Client: How can a small helical binder grip a site that mixes exposed hydrophobic side chains, open backbone groups and charges of either sign? The target is an archaeal DUF2958 domain-containing protein.

Target sequence: MSRKFCDLSSKDLALLPALTFDHSCIGQEIIFMHLYNKKGMNWYLAEYGPISKRFFGFFENKTDGLTSGQCRYEEILAWAKKGPDWEPLIDESWRPVAAGEIPILVEYIKLMILQPDLT

Starting 74-residue minibinder: SRAERNARRVRRAIAGYDPPVAAELRRIFERYRALDRAGRLGADQRQTFRELANAIVERDSADDLRRIVRILLQ

Structure prediction before any mutation:
Amino acid sequence: MSRKFCDLSSKDLALLPALTFDHSCIGQEIIFMHLYNKKGMNWYLAEYGPISKRFFGFFENKTDGLTSGQCRYEEILAWAKKGPDWEPLIDESWRPVAAGEIPILVEYIKLMILQPDLT
Amino acid sequence: SRAERNARRVRRAIAGYDPPVAAELRRIFERYRALDRAGRLGADQRQTFRELANAIVERDSADDLRRIVRILLQ
């Protein structure tokens, strides 16, 4: 059984690179952690700020599709309140890989490159 | 430049807070931005300042921002 996201320690989270401010090259971000739940949600996490308790990453669900940006630690944690099938679980087989090399992220990243983030 | 664009993003976000909160955030942001540009921030202070700037742009609550500010001022 995969470990739950809620069981990660601050030491575990500190293994992710520190949160940066400017994310202009999202395809080059290394995804160090993948979370999933039984409801088809996926979190691809690249950076973590332990002071603000924020991740930078990519987020997928069946209703809204794929997005990228920042997400608070407590927002991920809160999905468990919806029921056991919503609990974020750690993908224990995950190996760090660039976001642009992950097939389900590739199309999204191409669209974001074609639509410059000027504002 | 990138630094100037980033500062404009933060200043715009600060203006969205209630006036007393915005005034305090502006004072702290400009002070620490000046220190950062002068090379006077240690690595931990620079990271805390960066995370404060992120939290401001993401519209975190005044209470959450105050917590980060306390860490920055230590």
């Amino acid at each position: 059984m995969s470990r739950k996201f809620c069981d990660l320690s601050s030491k575990d989270l500190a293994l992710l690179p520190a949160l940066t401010f400017d994310h202009s090259c999202i395809g080059q971000e290394i995804i160090f952690m993948h979370l999933y739940n039984k409801k088809g949600m996926n979190w691809y996490l690249a950076e973590y700020g332990p002071i603000s308790k924020r991740f930078f990453g990519f987020f997928e669900n069946k209703t809204d599709g794929l997005t990228s940006g920042q997400c608070r630690y407590e927002e991920i944690l809160a999905w468990a309140k919806k029921g056991p099938d919503w609990e974020p679980l750690i993908d224990e087989s995950w190996r760090p890989v660039a976001a642009g090399e992950i097939p389900i992220l590739v199309e999204y990243i191409k669209l974001m490159i074609l639509q410059p983030d000027l504002t | 430049s990138r630094a100037e664009r980033n500062a404009r993003r933060v200043r715009r976000a600060i203006a969205g807070y209630d006036p007393p909160v915005a005034a305090e955030l502006r004072r702290i942001f400009e002070r620490y931005r000046a220190l950062d540009r002068a090379g006077r921030l240690g690595a931990d202070q620079r990271q805390t300042f960066r995370e404060l700037a992120n939290a401001i742009v993401e519209r975190d609550s005044a209470d959450d921002l105050r917590r980060i500010v306390r860490i920055l001022l230590q």

Consultant: It has to cover greasy surfaces without burying polar groups unpaired. The target presents Phe21, Asp22 and Ile51 on loops, and Arg54, Gln70 and Arg72 on strands. All structures here are computed, and every effect on binding comes from a calculated interface score, not an experiment. Mutations are always in the binder, and each variant is built on and compared with the running best.

Client: Binder Glu58 lies against target Arg54 and Gln70. What does Glu58→Leu do?

Consultant: It ranks far lower, with no reliable binding pose predicted. Losing an acid beside an arginine might matter, but there are no dependable contacts to check. The starting design stays.

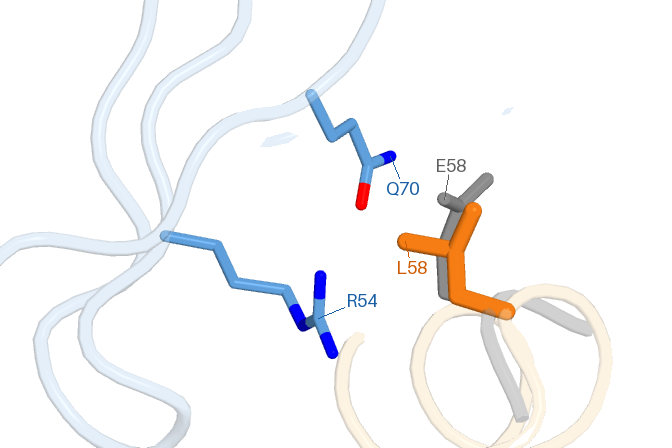
Glu58→Leu beside target Arg54 and Gln70, with the old side chain gray, the new one orange and target residues blue. Dashes in these pictures mark polar contacts in a single prediction; the description keeps to bonds found in a majority of the models.

Client: What about Arg33→Phe + Arg50→Asn + Arg59→Gln? Only Arg50 has a steady partner, target Thr20.

Consultant: This variant is superior by the score and becomes the running best. Asn50 still meets Thr20, while the other new residues stay off the target. Shedding positive charge may suit an arginine-bearing site, though no single mutation can be credited.

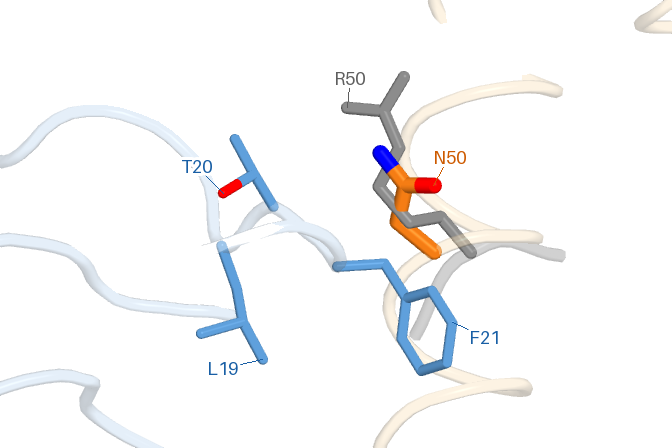
Arg50→Asn with target Leu19, Thr20 and Phe21.

Client: Ala53, on the third helix, touches target Phe21. And Ala53→Met?

Consultant: It is computed to be favorable and is carried forward. Methionine meets the same ring, and its longer, flexible side chain probably covers it more fully.

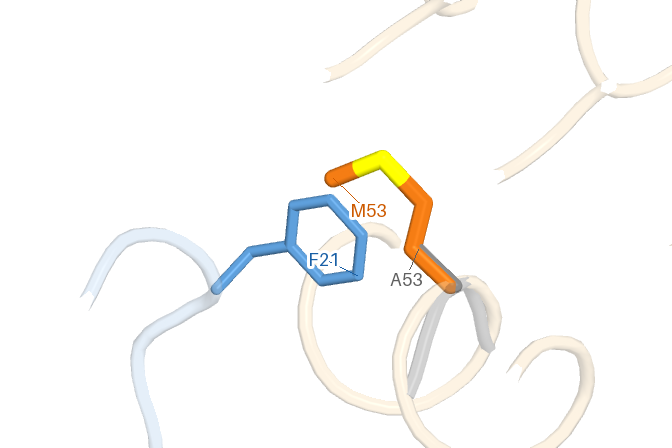
Ala53→Met beside target Phe21.

Client: Arg5 now forms a salt bridge with target Asp22, and Ile71 touches target Ile51. How does Arg5→His + Ile71→Tyr fare?

Consultant: It ranks about level and is not kept. His5 has no lasting contact, while Tyr71 still meets Ile51. The bridge may be dispensable, or the tyrosine may compensate.

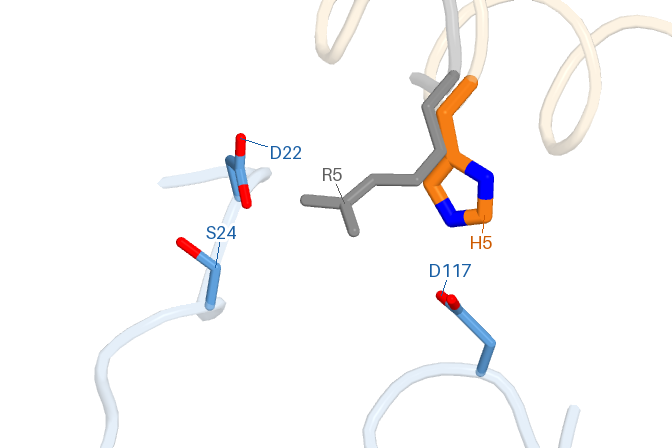
Arg5→His near target Asp22, Ser24 and Asp117.

Client: Take Gln47→Asn + Glu58→Leu, where the old residues touch target Ala18 and Arg54, respectively.

Consultant: The pair ranks higher and becomes the running best. Asn47 keeps the Ala18 contact, and Leu58 lies against target Arg54 and Gln70, plausibly along their hydrocarbon stems. The same leucine was very unfavorable in the starting design, so its effect seems to depend on Asn47 or the earlier mutations.

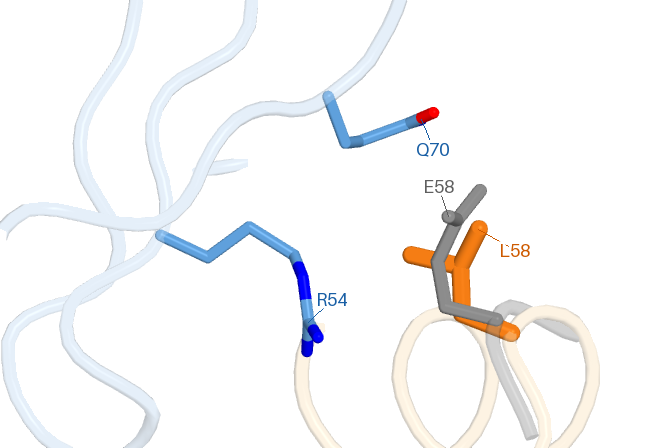
Glu58→Leu with target Arg54 and Gln70.

Client: Arg67, on the fourth helix, touches target Ile51 and hydrogen-bonds to its backbone. What happens with Arg67→Ser?

Consultant: The score hardly moves, and Arg67 stays. Serine loses those contacts, suggesting they contribute little, perhaps because water competes for the hydrogen bond.

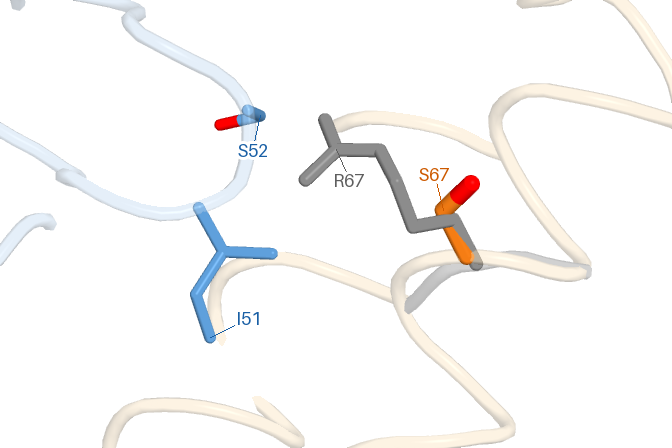
Arg67→Ser near target Ile51 and Ser52.

Client: Binder Glu51 touches target Leu19, Gly49 and Ile51, and hydrogen-bonds to the Ile51 and Ser52 backbone and the Ser52 side chain. And Glu51→Phe?

Consultant: It is far inferior by the score, yields no trustworthy pose and is dropped. The carboxylate probably anchors this loop by accepting hydrogen bonds, which a bulky phenyl ring cannot replace.

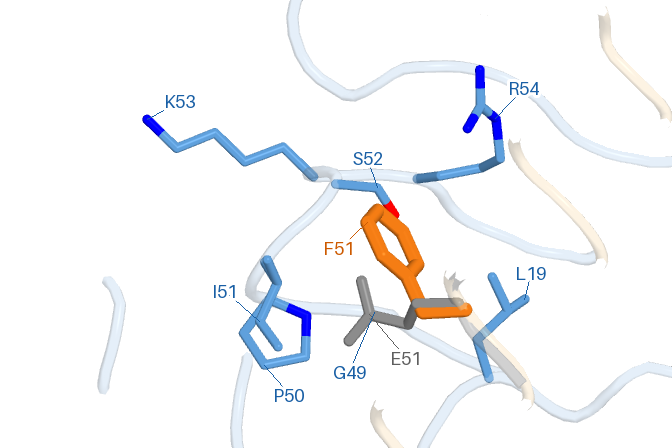
Glu51→Phe laid onto the earlier design's pose, with target Leu19 and the stretch from Gly49 to Arg54.

Client: Consider Arg2→Gln + Val10→Tyr + Asn47→Met. Arg2 pairs with target Asp22, Val10 touches target Phe21, and Asn47 meets target Ala18.

Consultant: These are computed to be strongly unfavorable, leaving the pose uncertain, and are discarded. Tyrosine could crowd Phe21, but any of the mutations may be responsible.

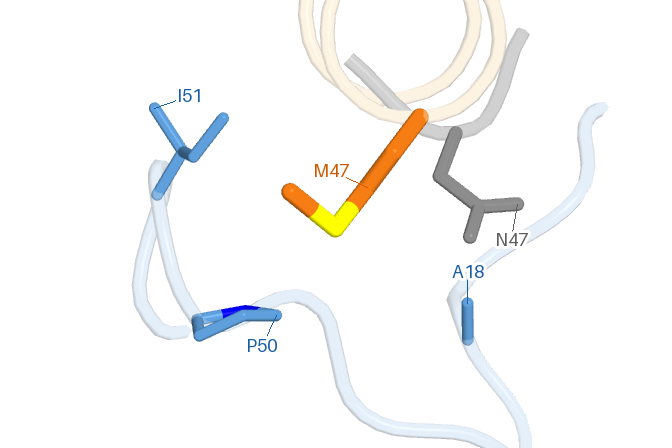
Asn47→Met near target Ala18, Pro50 and Ile51.

Client: What of Asn50→Ser + Met53→Gln + Arg67→Tyr, at positions contacting target Thr20, Phe21 and Ile51, respectively?

Consultant: The ranking is essentially unchanged, as is the running best. Each new residue keeps its partner, though Tyr67 lacks the backbone hydrogen bond. Glutamine resembles methionine in length, so reach may matter more than hydrophobicity at binder position 53.

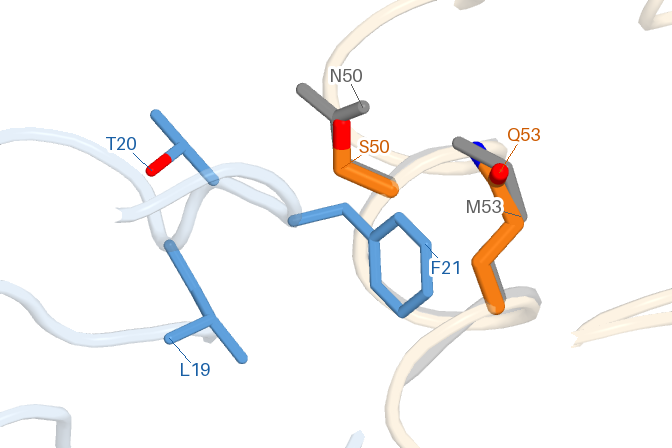
Asn50→Ser and Met53→Gln with target Leu19, Thr20 and Phe21.

Client: How about Arg2→Lys + Ala55→Ser? Arg2 bridges to target Asp22, and Ala55 just grazes target Arg54.

Consultant: The result is neutral by the score, so neither is adopted. Lys2 touches Asp22 without the salt bridge, and Ser55 only brushes target Ser52 and Arg54. Both positions look peripheral.

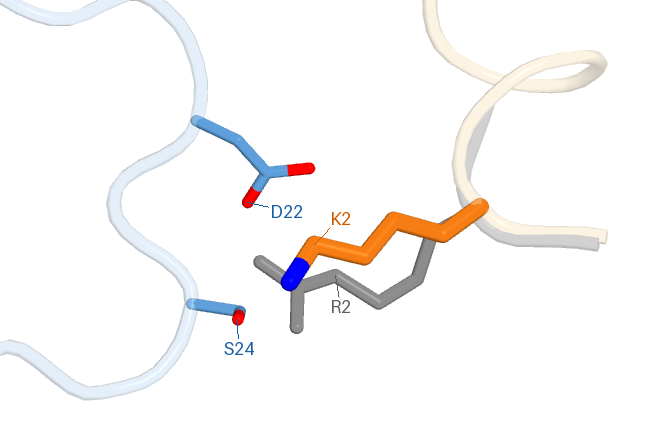
Arg2→Lys near target Asp22 and Ser24.

Client: Binder Asn50 rests on target Thr20, and Leu58 on target Arg54 and Gln70. What does Asn50→Lys + Leu58→Ile give?

Consultant: It ranks much lower and is set aside. Lys50 only skims target Leu19, Thr20 and Phe21, while Ile58 keeps Arg54 but loses Gln70. Restored positive charge or isoleucine's branching near the backbone could be the cause.

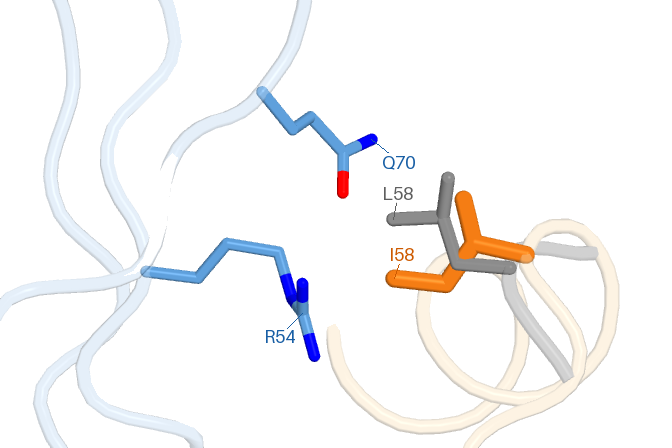
Leu58→Ile with target Arg54 and Gln70.

Client: And Val10→Ser + Thr48→Phe + Asp60→Trp? Val10 touches target Phe21, Thr48 touches target Ile51, and Asp60, in a loop, forms salt bridges with target Arg54 and Arg72.

Consultant: This set is heavily inferior by the score, with no credible pose, and is not retained. It removes hydrophobic cover, adds bulk and deletes a charge all at once, so the cause is unresolved.

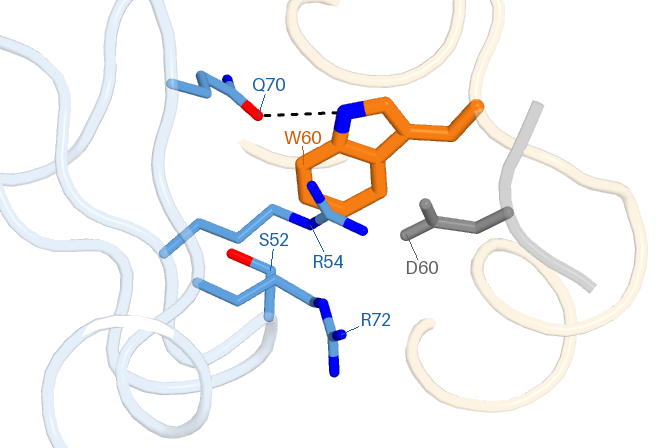
Asp60→Trp near target Ser52, Arg54, Gln70 and Arg72.

Client: What about Arg12→Met + Asp60→Leu? Arg12 grazes target Thr119, and Asp60 holds those arginines.

Consultant: The pair is computed to be unfavorable and is left behind. Met12 has no steady partner, and Leu60 merely touches target Arg54. Binder Asp64 also loses its bridge to target Arg72, so weaker charge pairing is a likely cause.

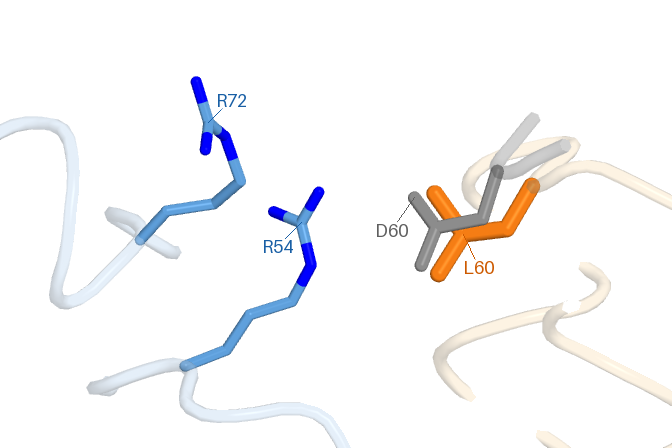
Asp60→Leu with target Arg54 and Arg72.

Client: Does Asp60→Asn alone change things, at that same arginine pair?

Consultant: It ranks lower, so aspartate stays. Asn60 hydrogen-bonds to target Arg54, but the salt bridges disappear. Since the shape is nearly identical, this points to the value of the negative charge.

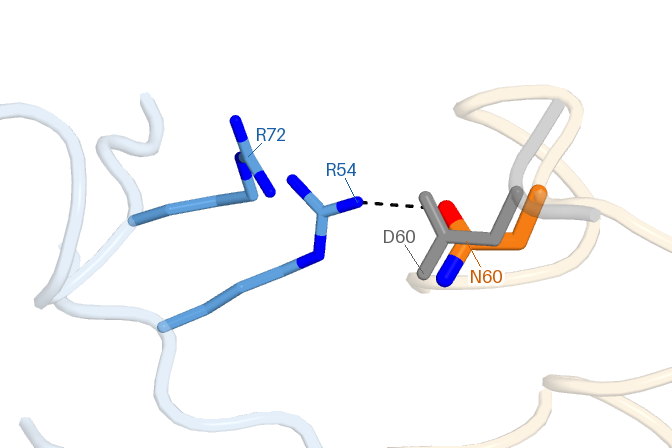
Asp60→Asn with target Arg54 and Arg72.

Client: Arg9 lies against target Phe21, and Asp60 still pairs with the arginines. How does Arg9→Gly + Asp60→Glu compare?

Consultant: It is inferior by the score and is not adopted. Glu60 preserves the salt bridges, while Gly9 loses Phe21. Glycine may expose the ring and loosen the first helix, although glutamate's extra length could also cost something.

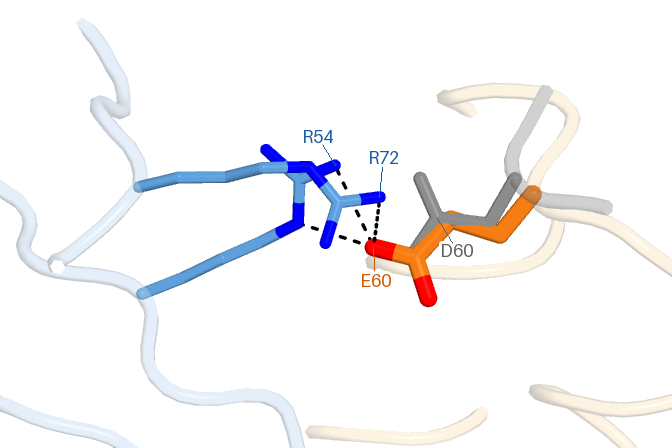
Asp60→Glu with target Arg54 and Arg72.

Client: Asn6 touches target Phe21 and Asp22, hydrogen-bonding to the latter. What does Asn6→Ser do?

Consultant: It makes no real difference to the ranking, and Asn6 remains. Serine keeps only the Phe21 contact, so the hydrogen bond appears expendable.

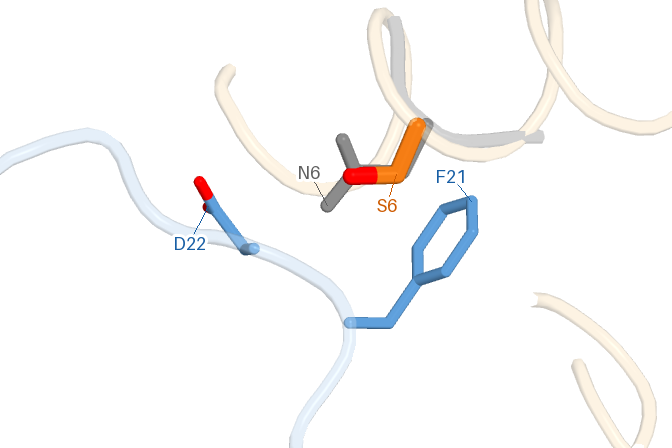
Asn6→Ser beside target Phe21 and Asp22.

Client: And Arg2→Ile + Arg5→Leu + Arg67→Met? Arg2 bridges to target Asp22, Arg5 now to target Asp117, and Arg67 bonds to the target's Ile51 backbone.

Consultant: The variant scores about the same and is not carried forward. Ile2 hardly reaches Asp22, Leu5 has no steady contact, and Met67 still touches Ile51. Those polar links seem to add little, perhaps because they are exposed to solvent.

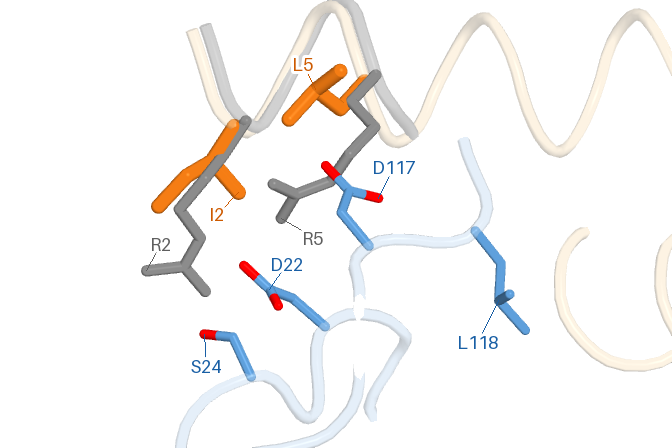
Arg2→Ile and Arg5→Leu near target Asp22, Ser24, Asp117 and Leu118.

Client: Which design is best overall?

Consultant: The one carrying Arg33→Phe + Gln47→Asn + Arg50→Asn + Ala53→Met + Glu58→Leu + Arg59→Gln. It ranks far higher than the start, with a confidently predicted interface.

Final sequence: SRAERNARRVRRAIAGYDPPVAAELRRIFERYFALDRAGRLGADQRNTFNELMNAIVLQDSADDLRRIVRILLQ

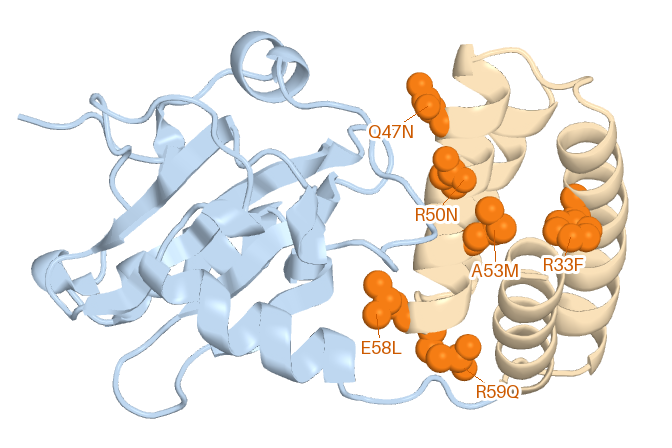
The final complex, target pale blue and binder pale orange, with side chains that differ from the start as orange spheres.

Client: So what does this target want from a binder?

Consultant: The predictions favor well-placed acids: binder Glu51 accepting hydrogen bonds from the target's Ile51–Ser52 loop, and Asp60, alongside Asp64, facing target Arg54 and Arg72. They favor surrounding target Phe21 with binder Arg9, Val10, Val57 and a long side chain such as Met53. Binder Asn54, never varied, hydrogen-bonds to target Gln70 and the Thr20 backbone.

A small neutral residue seems to suit binder position 50, and leucine suits 58 only in the later background. Binder positions 2, 5, 6 and 67 appear tolerant. The predictions argue against an aromatic ring at binder position 51 or neutralizing position 60 and, less certainly, against positive charge at 50 or stripping the cover from target Phe21.